# A minibinder at the surface of FliS

The starting design was an 82-residue helical minibinder set against FliS, a flagellar secretion chaperone. Its third helix lay across a nonpolar patch of the target, while the following loop and fourth helix reached toward a group of arginines. All structures and binding effects described here were computed, not measured.

Target sequence: MQYNTAHAAYSQNAVGGIESPTKLIEMLYEGVLRFIFRARKAMQDNDVEKKVYFINRTNAIFIELLNSLDYNQGSVAHYLSGLYTRQIQLLSMANINNDEQSLNEVVSVTKQLLEAWKETTGAGQADVAG

Starting binder: MEELKKELIELLEAIKKAVAEGDNKKAGELTNEAKEKAKDNKIFNKRAHRVLIILLLYAVRGVFEPEDVDEEVDEFIKILKQ

Computed backbone of the complex, before any changes:
Amino acid sequence: MQYNTAHAAYSQNAVGGIESPTKLIEMLYEGVLRFIFRARKAMQDNDVEKKVYFINRTNAIFIELLNSLDYNQGSVAHYLSGLYTRQIQLLSMANINNDEQSLNEVVSVTKQLLEAWKETTGAGQADVAG
Amino acid sequence: MEELKKELIELLEAIKKAVAEGDNKKAGELTNEAKEKAKDNKIFNKRAHRVLIILLLYAVRGVFEPEDVDEEVDEFIKILKQ
């Protein structure tokens, strides 16, 4: 699996014309991890309303990631589209079945995406702006 | 440094108030002011930039909610009070 080229799927205009897509995508991936952590805790606490709420918030992030893809960038965008769609399917399974294993898979993929994103876009990760 | 921290905390509380009132334009203006005041401190600048991005994702893209802005602001305030 080659997540290191994910930044090639996002143009500088993909996520709103006033900010670099680099930091915006990074914070979307961070949001996925944060909301899944809260959904898992809600699941363990038998708090169905919070579980559904944070799973829906996670889905909204993947939908934003999907809507931000630039398909003029070739096969990487198509690969990520399928990958993100799979995560949404896993979140639905986790929600319906109280399935922590599906959440674990989404976390694993998102962590790999975030790490690869940081390596390829933040090579001088001392960048104060981003 | 202590004066800068006080000024940033005041701006951050004002950002939370503007968001709570639905005045997203004011929240954006205050956030840009915080970014400018924090530009020479790496840590504070990074945190001000994060607040701006969360505000964009909430107010323009609808991906996040006011609570997400509050959380990011509160993390920045926490750092300022260390």
């Amino acid at each position: 699996m080659q997540y290191n080229t994910a930044h090639a799927a996002y143009s500088q205009n993909a996520v709103g014309g006033i900010e670099s897509p680099t930091k915006l995508i990074e914070m979307l991936y961070e949001g996925v991890l944060r909301f899944i952590f809260r959904a898992r805790k809600a699941m363990q606490d038998n708090d169905v309303e919070k579980k559904v709420y944070f799973i829906n918030r996670t889905n909204a992030i993947f939908i934003e990631l999907l809507n931000s893809l630039d398909y003029n960038q070739g096969s990487v965008a198509h690969y990520l589209s399928g990958l993100y769609t799979r995560q949404i399917q896993l979140l639905s399974m986790a929600n319906i079945n109280n399935d922590e294993q599906s959440l674990n898979e989404v976390v694993s993929v998102t962590k790999q995406l975030l790490e690869a994103w940081k390596e390829t876009t933040g090579a001088g990760q001392a960048d104060v702006a981003g | 440094m202590e004066e800068l921290k006080k000024e940033l905390i005041e701006l951050l509380e004002a950002i939370k108030k503007a968001v709570a009132e639905g005045d997203n334009k004011k929240a954006g203006e205050l956030t840009n002011e915080a970014k400018e005041k924090a530009k020479d401190n790496k840590i504070f600048n990074k945190r001000a930039h994060r607040v701006l991005i969360i505000l964009l994702l909430y107010a323009v893209r609808g991906v996040f909610e006011p609570e997400d802005v509050d959380e990011e602001v509160d993390e920045f305030i926490k750092i300022l009070k260390q």

From the third helix, binder Ile53, Ile54 and Leu57 covered target Leu24, Met27 and Leu28, and binder Arg50 paired with target Glu30. The loop's Val63 and Phe64 met target Ile61. In the fourth helix, binder Asp68 and Glu71 formed salt bridges with target Arg57 and Arg38, respectively.

## The third helix and its neighbors

In round one, I53N came out far behind the start in the prediction. Binder Ile53 had rested against target Leu24 and Met27, and the asparagine variant could not be placed reliably. In this sequence and pose, a polar amide was probably a poor replacement for hydrocarbon.

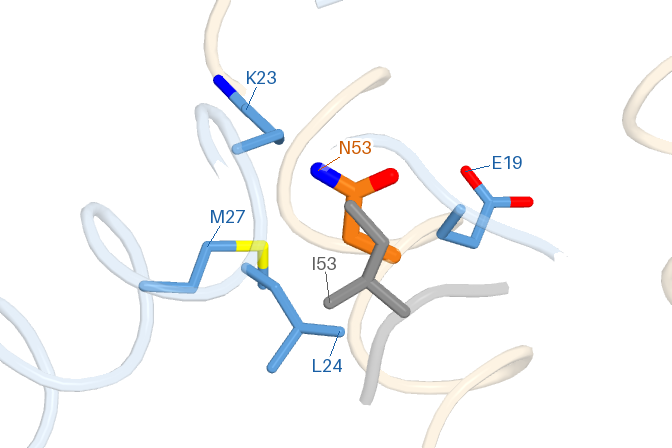
I53N is overlaid on the earlier pose near target Leu24 and Met27, with the old side chain gray, the new one orange and target residues blue. Here and below, any dashes link polar atoms that lie close in one sampled model; only those that persist from model to model count as bonds in the text.

Round two, L56I, was predicted to bind more tightly and became the current lead. Binder Leu56 had made no consistent target contact, whereas isoleucine grazed target Ile18. Branching closer to the backbone may have improved the local fit, although so faint a contact explained little.

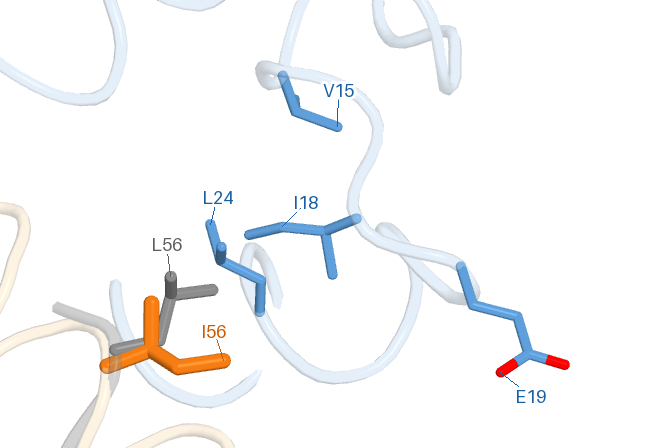
L56I is shown with target Val15, Ile18, Glu19 and Leu24.

Round three combined I43V, R61V and E65D, and it scored far below the current lead. Binder Arg61 had hydrogen-bonded to the backbone of target Val15 and paired with target Glu64. Binder Glu65 had leaned on target Arg57, while binder Ile43 had no regular partner. The variant had no dependable binding arrangement. Valine could supply neither of arginine's polar interactions, but its share of the loss was not isolated.

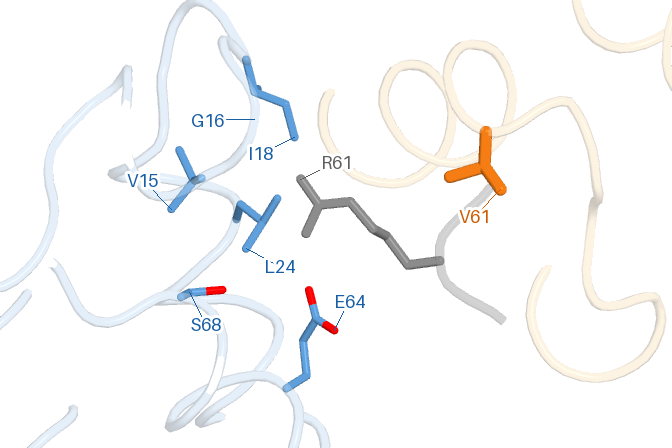
R61V is overlaid on the earlier pose beside target Val15 and Glu64.

## The loop and the fourth helix

D68N, in round four, was predicted to be severely damaging. Binder Asp68 had formed a salt bridge with target Arg57, and with asparagine the binder's placement became uncertain. Because the substitution kept nearly the same shape, the missing negative charge was the likely cause.

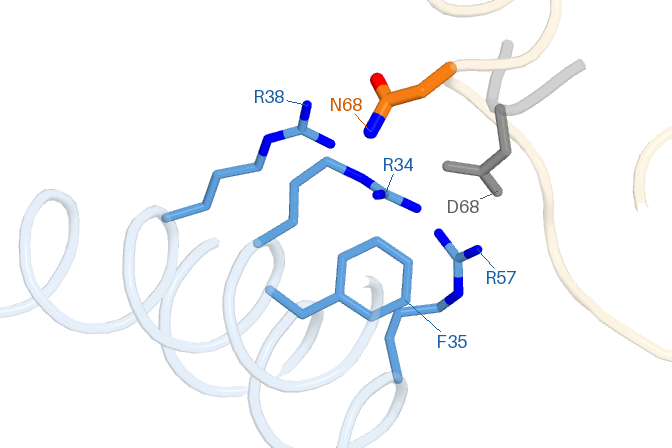
D68N is overlaid on the earlier pose among target Arg34, Arg38 and Arg57.

With F64N in round five, the design underperformed heavily in silico. Binder Phe64 had nestled among target Leu28, Gly31, Phe35 and Ile61, where the glycine's lack of a side chain left room for a ring. No convincing complex emerged with asparagine, which was presumably too small and polar for that hollow.

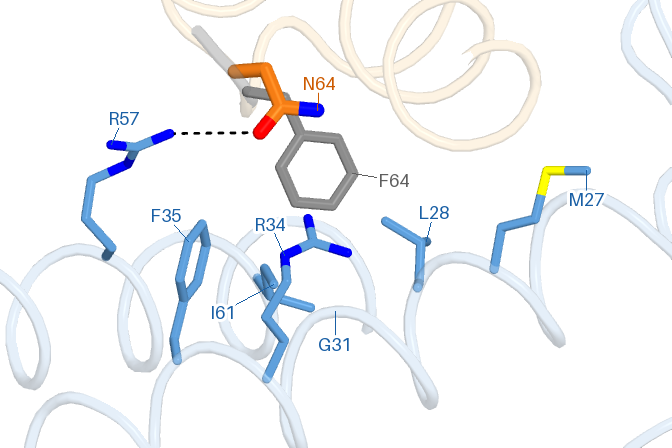
F64N is shown with target Leu28, Gly31, Phe35 and Ile61.

Round six, E67D, came out far behind the current lead in the prediction. Binder Glu67 had no persistent contact with FliS, yet shortening it by one carbon, with its charge intact, left the binder without a reliable position. The contacts did not explain this result.

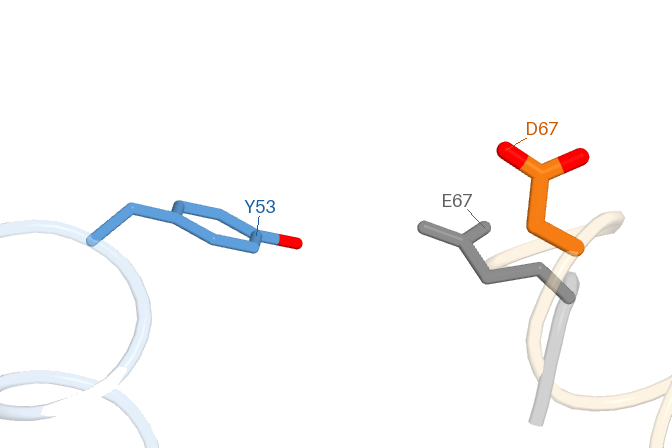
E67D is overlaid on the earlier pose with target Tyr53.

In round seven, E71W was predicted to bind much more weakly. In the current lead, binder Glu71 had formed salt bridges with target Arg34 and Arg38. Tryptophan removed the charge and added a bulky ring, and either change could have accounted for the poorly defined complex.

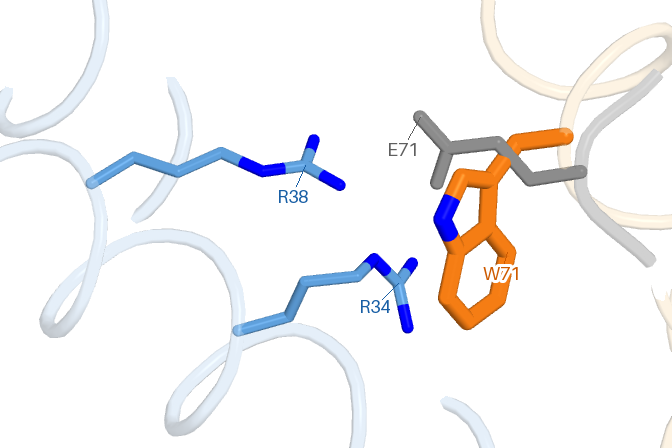
E71W is overlaid on the earlier pose beside target Arg34 and Arg38.

Round eight made E71Q at the same position and scored below the current lead, though less severely. Glutamine only brushed target Arg34 and Arg38, while binder Asp68 picked up a salt bridge to target Arg34. A loss with a neutral side chain of similar size suggested that the charge itself mattered, so glutamate stayed.

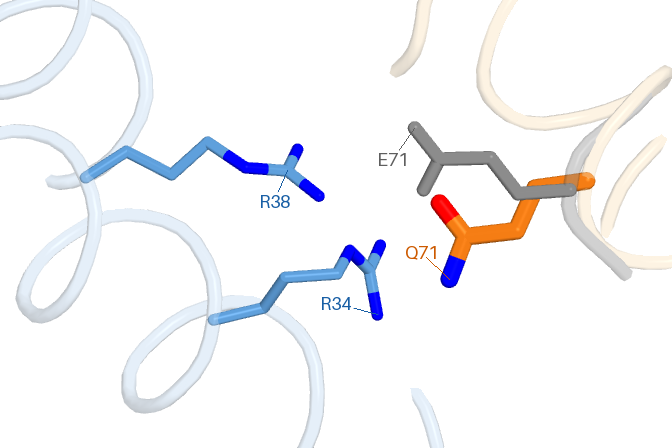
E71Q is shown with target Arg34 and Arg38.

## Along the face of the third helix

Round nine brought K46N, I54F and I56W together, a set predicted to be highly damaging. Binder Lys46 had skimmed target Ala123 and Asp127, binder Ile54 had sat against target Met27, and binder Ile56 had just reached target Ile18. The variant gave no trustworthy placement. The aromatic rings may have crowded the interface, but no single substitution could be blamed.

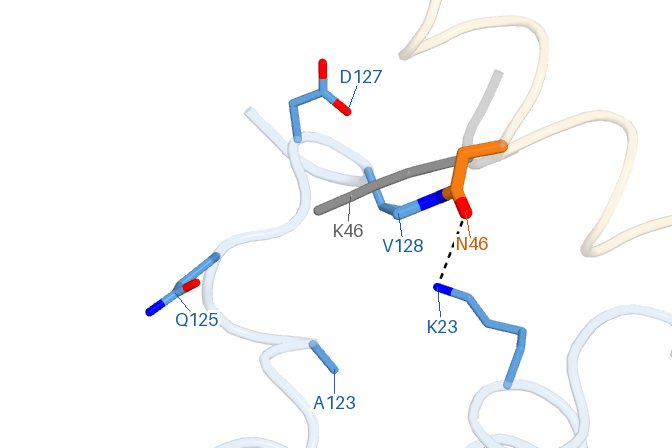
K46N is shown with target Lys23, Ala123 and Asp127.

A34V, R61K and E65K, in round ten, underperformed in silico. Binder position 34 had no stable target contact before or after. Binder Lys61 kept the salt bridge to target Glu64 but lost arginine's hydrogen bond to the backbone of target Val15. Binder Lys65 still lay against target Arg57, now bringing like charges together. The pose moved, and binder His49 left target Lys23. The lost bond and the repulsion were both plausible costs, but they could not be separated.

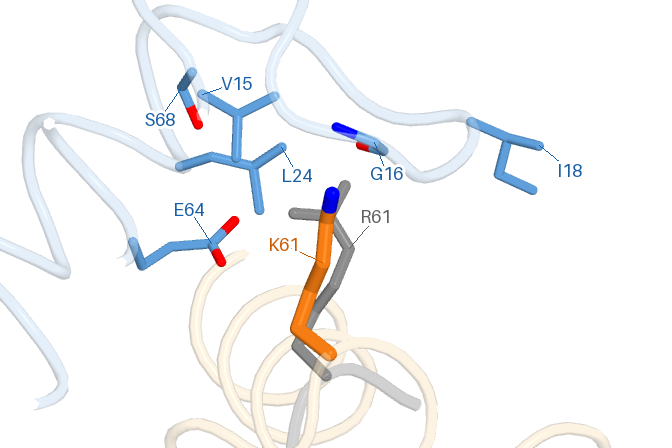
R61K is shown with target Val15 and Glu64.

Round eleven, I54M, came out ahead in the prediction and joined L56I in the current lead. Both the old and new binder side chains pressed against target Met27. Since the partner was unchanged, flexible, unbranched methionine may simply have fitted that surface more comfortably.

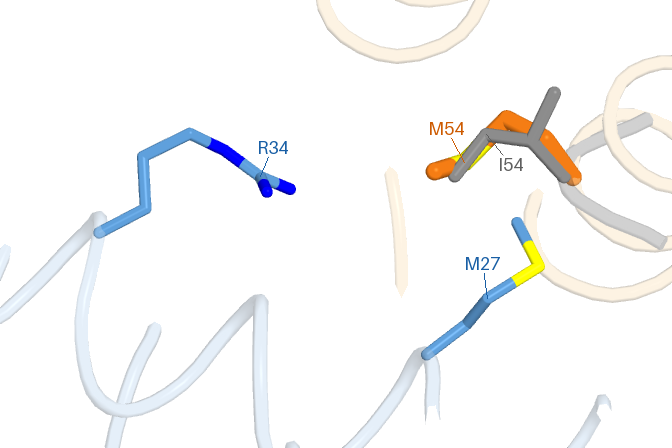
I54M is shown with target Met27 and Arg34.

Round twelve combined L52H, I53N and R61H, and it outperformed the current lead in silico, so all three were carried forward. Binder Leu52 had lacked a regular partner, but His52 hydrogen-bonded to target Glu19 and the backbone of target Gly16. Binder Asn53 lay against target Leu24 and Met27, as isoleucine had. Binder His61 gave up arginine's salt bridge and backbone bond, instead resting on target Glu64 and hydrogen-bonding to it.

The binder also repositioned. Its Ile56 now met target Glu19, and its Val63 reached target Leu28. Target Lys23 lost its contact with binder His49, along with its unfavorable closeness to the positive charges of binder Lys46 and Arg50.

Recall that I53N alone had fallen far behind in round one. The new hydrogen bonds and altered pose may have accommodated the amide or outweighed its cost. The gain belonged to the combination and did not show that asparagine itself helped.

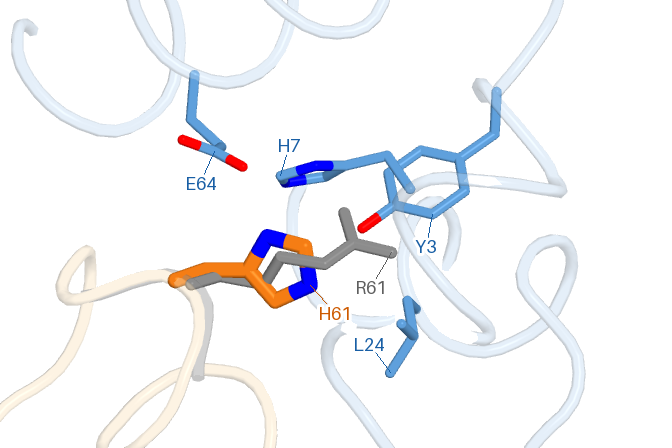
R61H is shown near target His7 and Glu64, with the old binder laid onto the new pose.

In round thirteen, H61S was predicted to bind more weakly. Serine lost histidine's interactions with target Glu64 and lay against target Tyr10, as did binder Leu57. Binder Ile56 gained target Asn13, while binder Val63 made a backbone hydrogen bond to target Arg57 but left target Leu28. Serine was probably too short to engage the glutamate, and the new contacts apparently did not compensate.

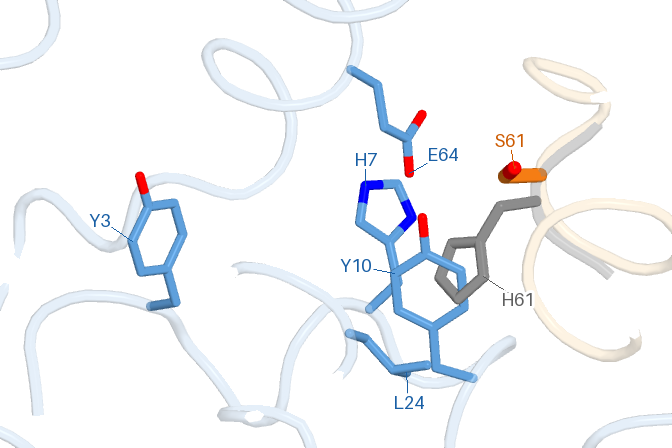
H61S is shown with target Tyr10 and Glu64.

## The loop and the rim of the interface

N32H, K35R and D68N, in round fourteen, scored far below the current lead. Binder Asn32 had grazed target Gly16 and Gly17, and binder Lys35 had formed a salt bridge with target Glu19. Neither replacement held a contact. Binder Asn68 lost the bridge to target Arg57 and only brushed target Arg34 and Phe35.

As the pose moved, binder His61, Phe64 and Glu65 gained target Val15, Gly31 and Tyr53, respectively, while binder Ile56 and Val63 lost target Glu19 and Leu28. Round four made D68N a reasonable suspect, although the other substitutions could have contributed.

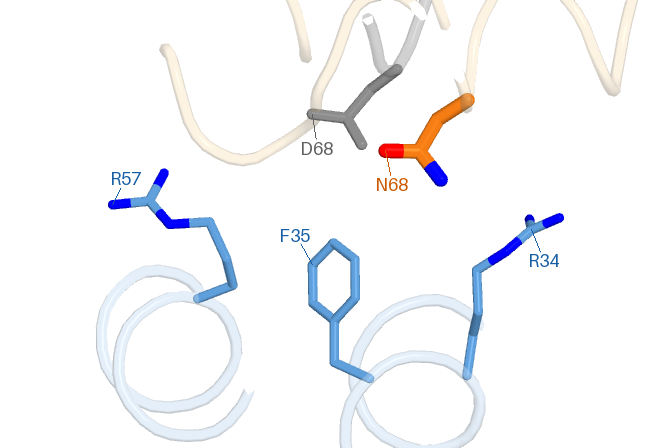
D68N is shown with target Arg34, Phe35 and Arg57.

Round fifteen, V63E, was predicted to be strongly damaging. Binder Val63 had been tucked against target Leu28, Ile61 and Glu64, and the variant could not be positioned with any certainty. Glutamate would probably have buried a charge among nonpolar groups, next to another acid.

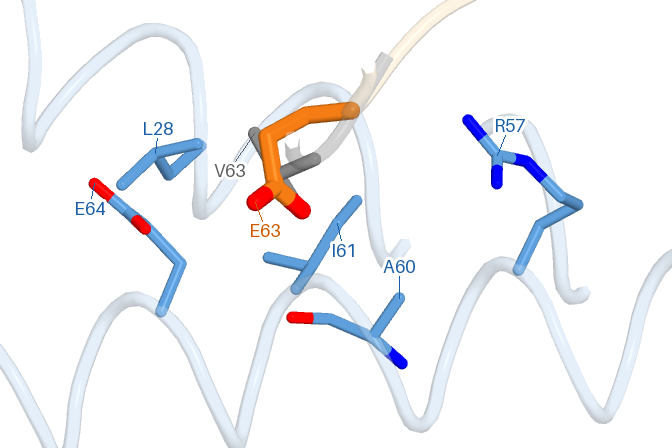
V63E is shown with target Leu28, Ile61 and Glu64.

V60Q, in round sixteen, came out about level in the prediction and was not kept. Binder Val60 had rested on target Ser11, whereas glutamine found no lasting partner and the binder shifted. That contact therefore seemed dispensable.

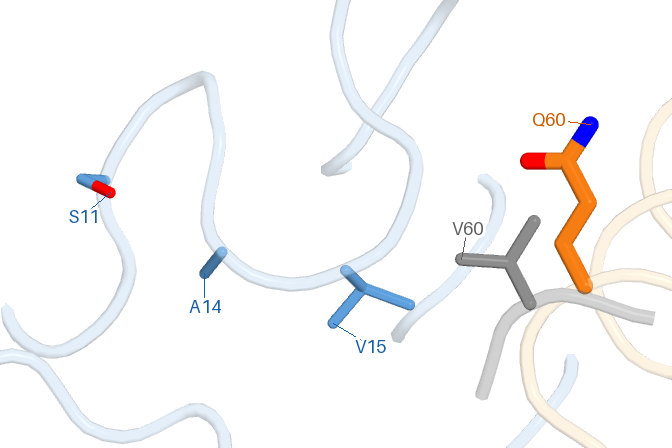
V60Q is shown with target Ser11, Ala14 and Val15.

In round seventeen, K42I was predicted to be tolerated, with little change, and the current lead stood. Binder Lys42 had only glanced off target Asp127, and isoleucine made no consistent contact, so there was probably little to lose.

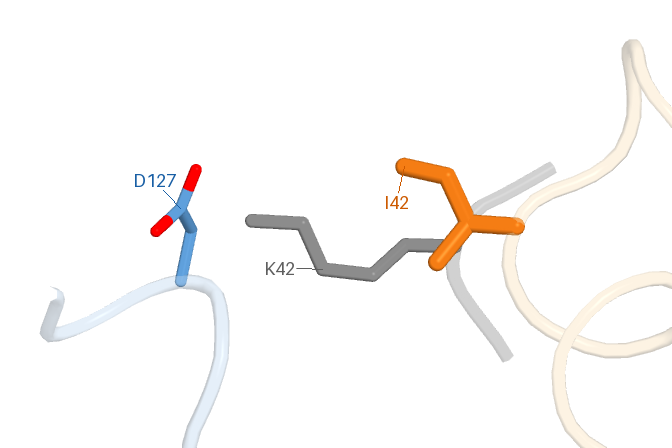
K42I is shown with target Asp127.

## The interface as a whole

The best design overall came from round twelve. It carried L52H, I53N, I54M, L56I and R61H, had a confidently modelled interface, and came out far ahead of the start in the prediction.

Final binder: MEELKKELIELLEAIKKAVAEGDNKKAGELTNEAKEKAKDNKIFNKRAHRVHNMLILYAVHGVFEPEDVDEEVDEFIKILKQ

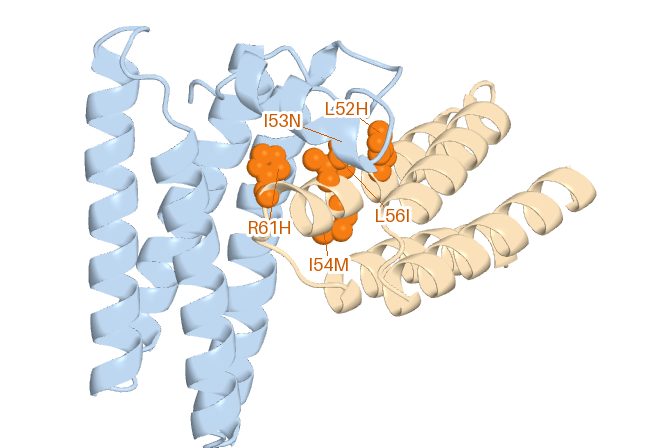
The final complex is shown with FliS pale blue, the binder pale orange and the side chains that differ from the start as orange spheres.

So what did FliS want from a binder? The predictions favored a nonpolar center, with binder Phe64 and Val63 against the patch around target Leu28 and Ile61, and a flexible binder Met54 on target Met27. Beside it, they favored acids at binder positions 68 and 71, facing target Arg57 and Arg38. Binder Arg50 and Leu57 kept their main contacts but were never varied.

At binder position 61, the predictions leaned toward a polar side chain able to reach target Glu64. Histidine served there as part of a set with binder His52 and Asn53, and isoleucine was preferred to leucine at position 56. Binder positions 42 and 60 allowed some freedom.

The predictions argued against putting an acid at binder position 63, a small polar group at 64, or neutral side chains at 68 and 71. They also disfavored shortening binder Glu67 and introducing binder Asn53 on its own.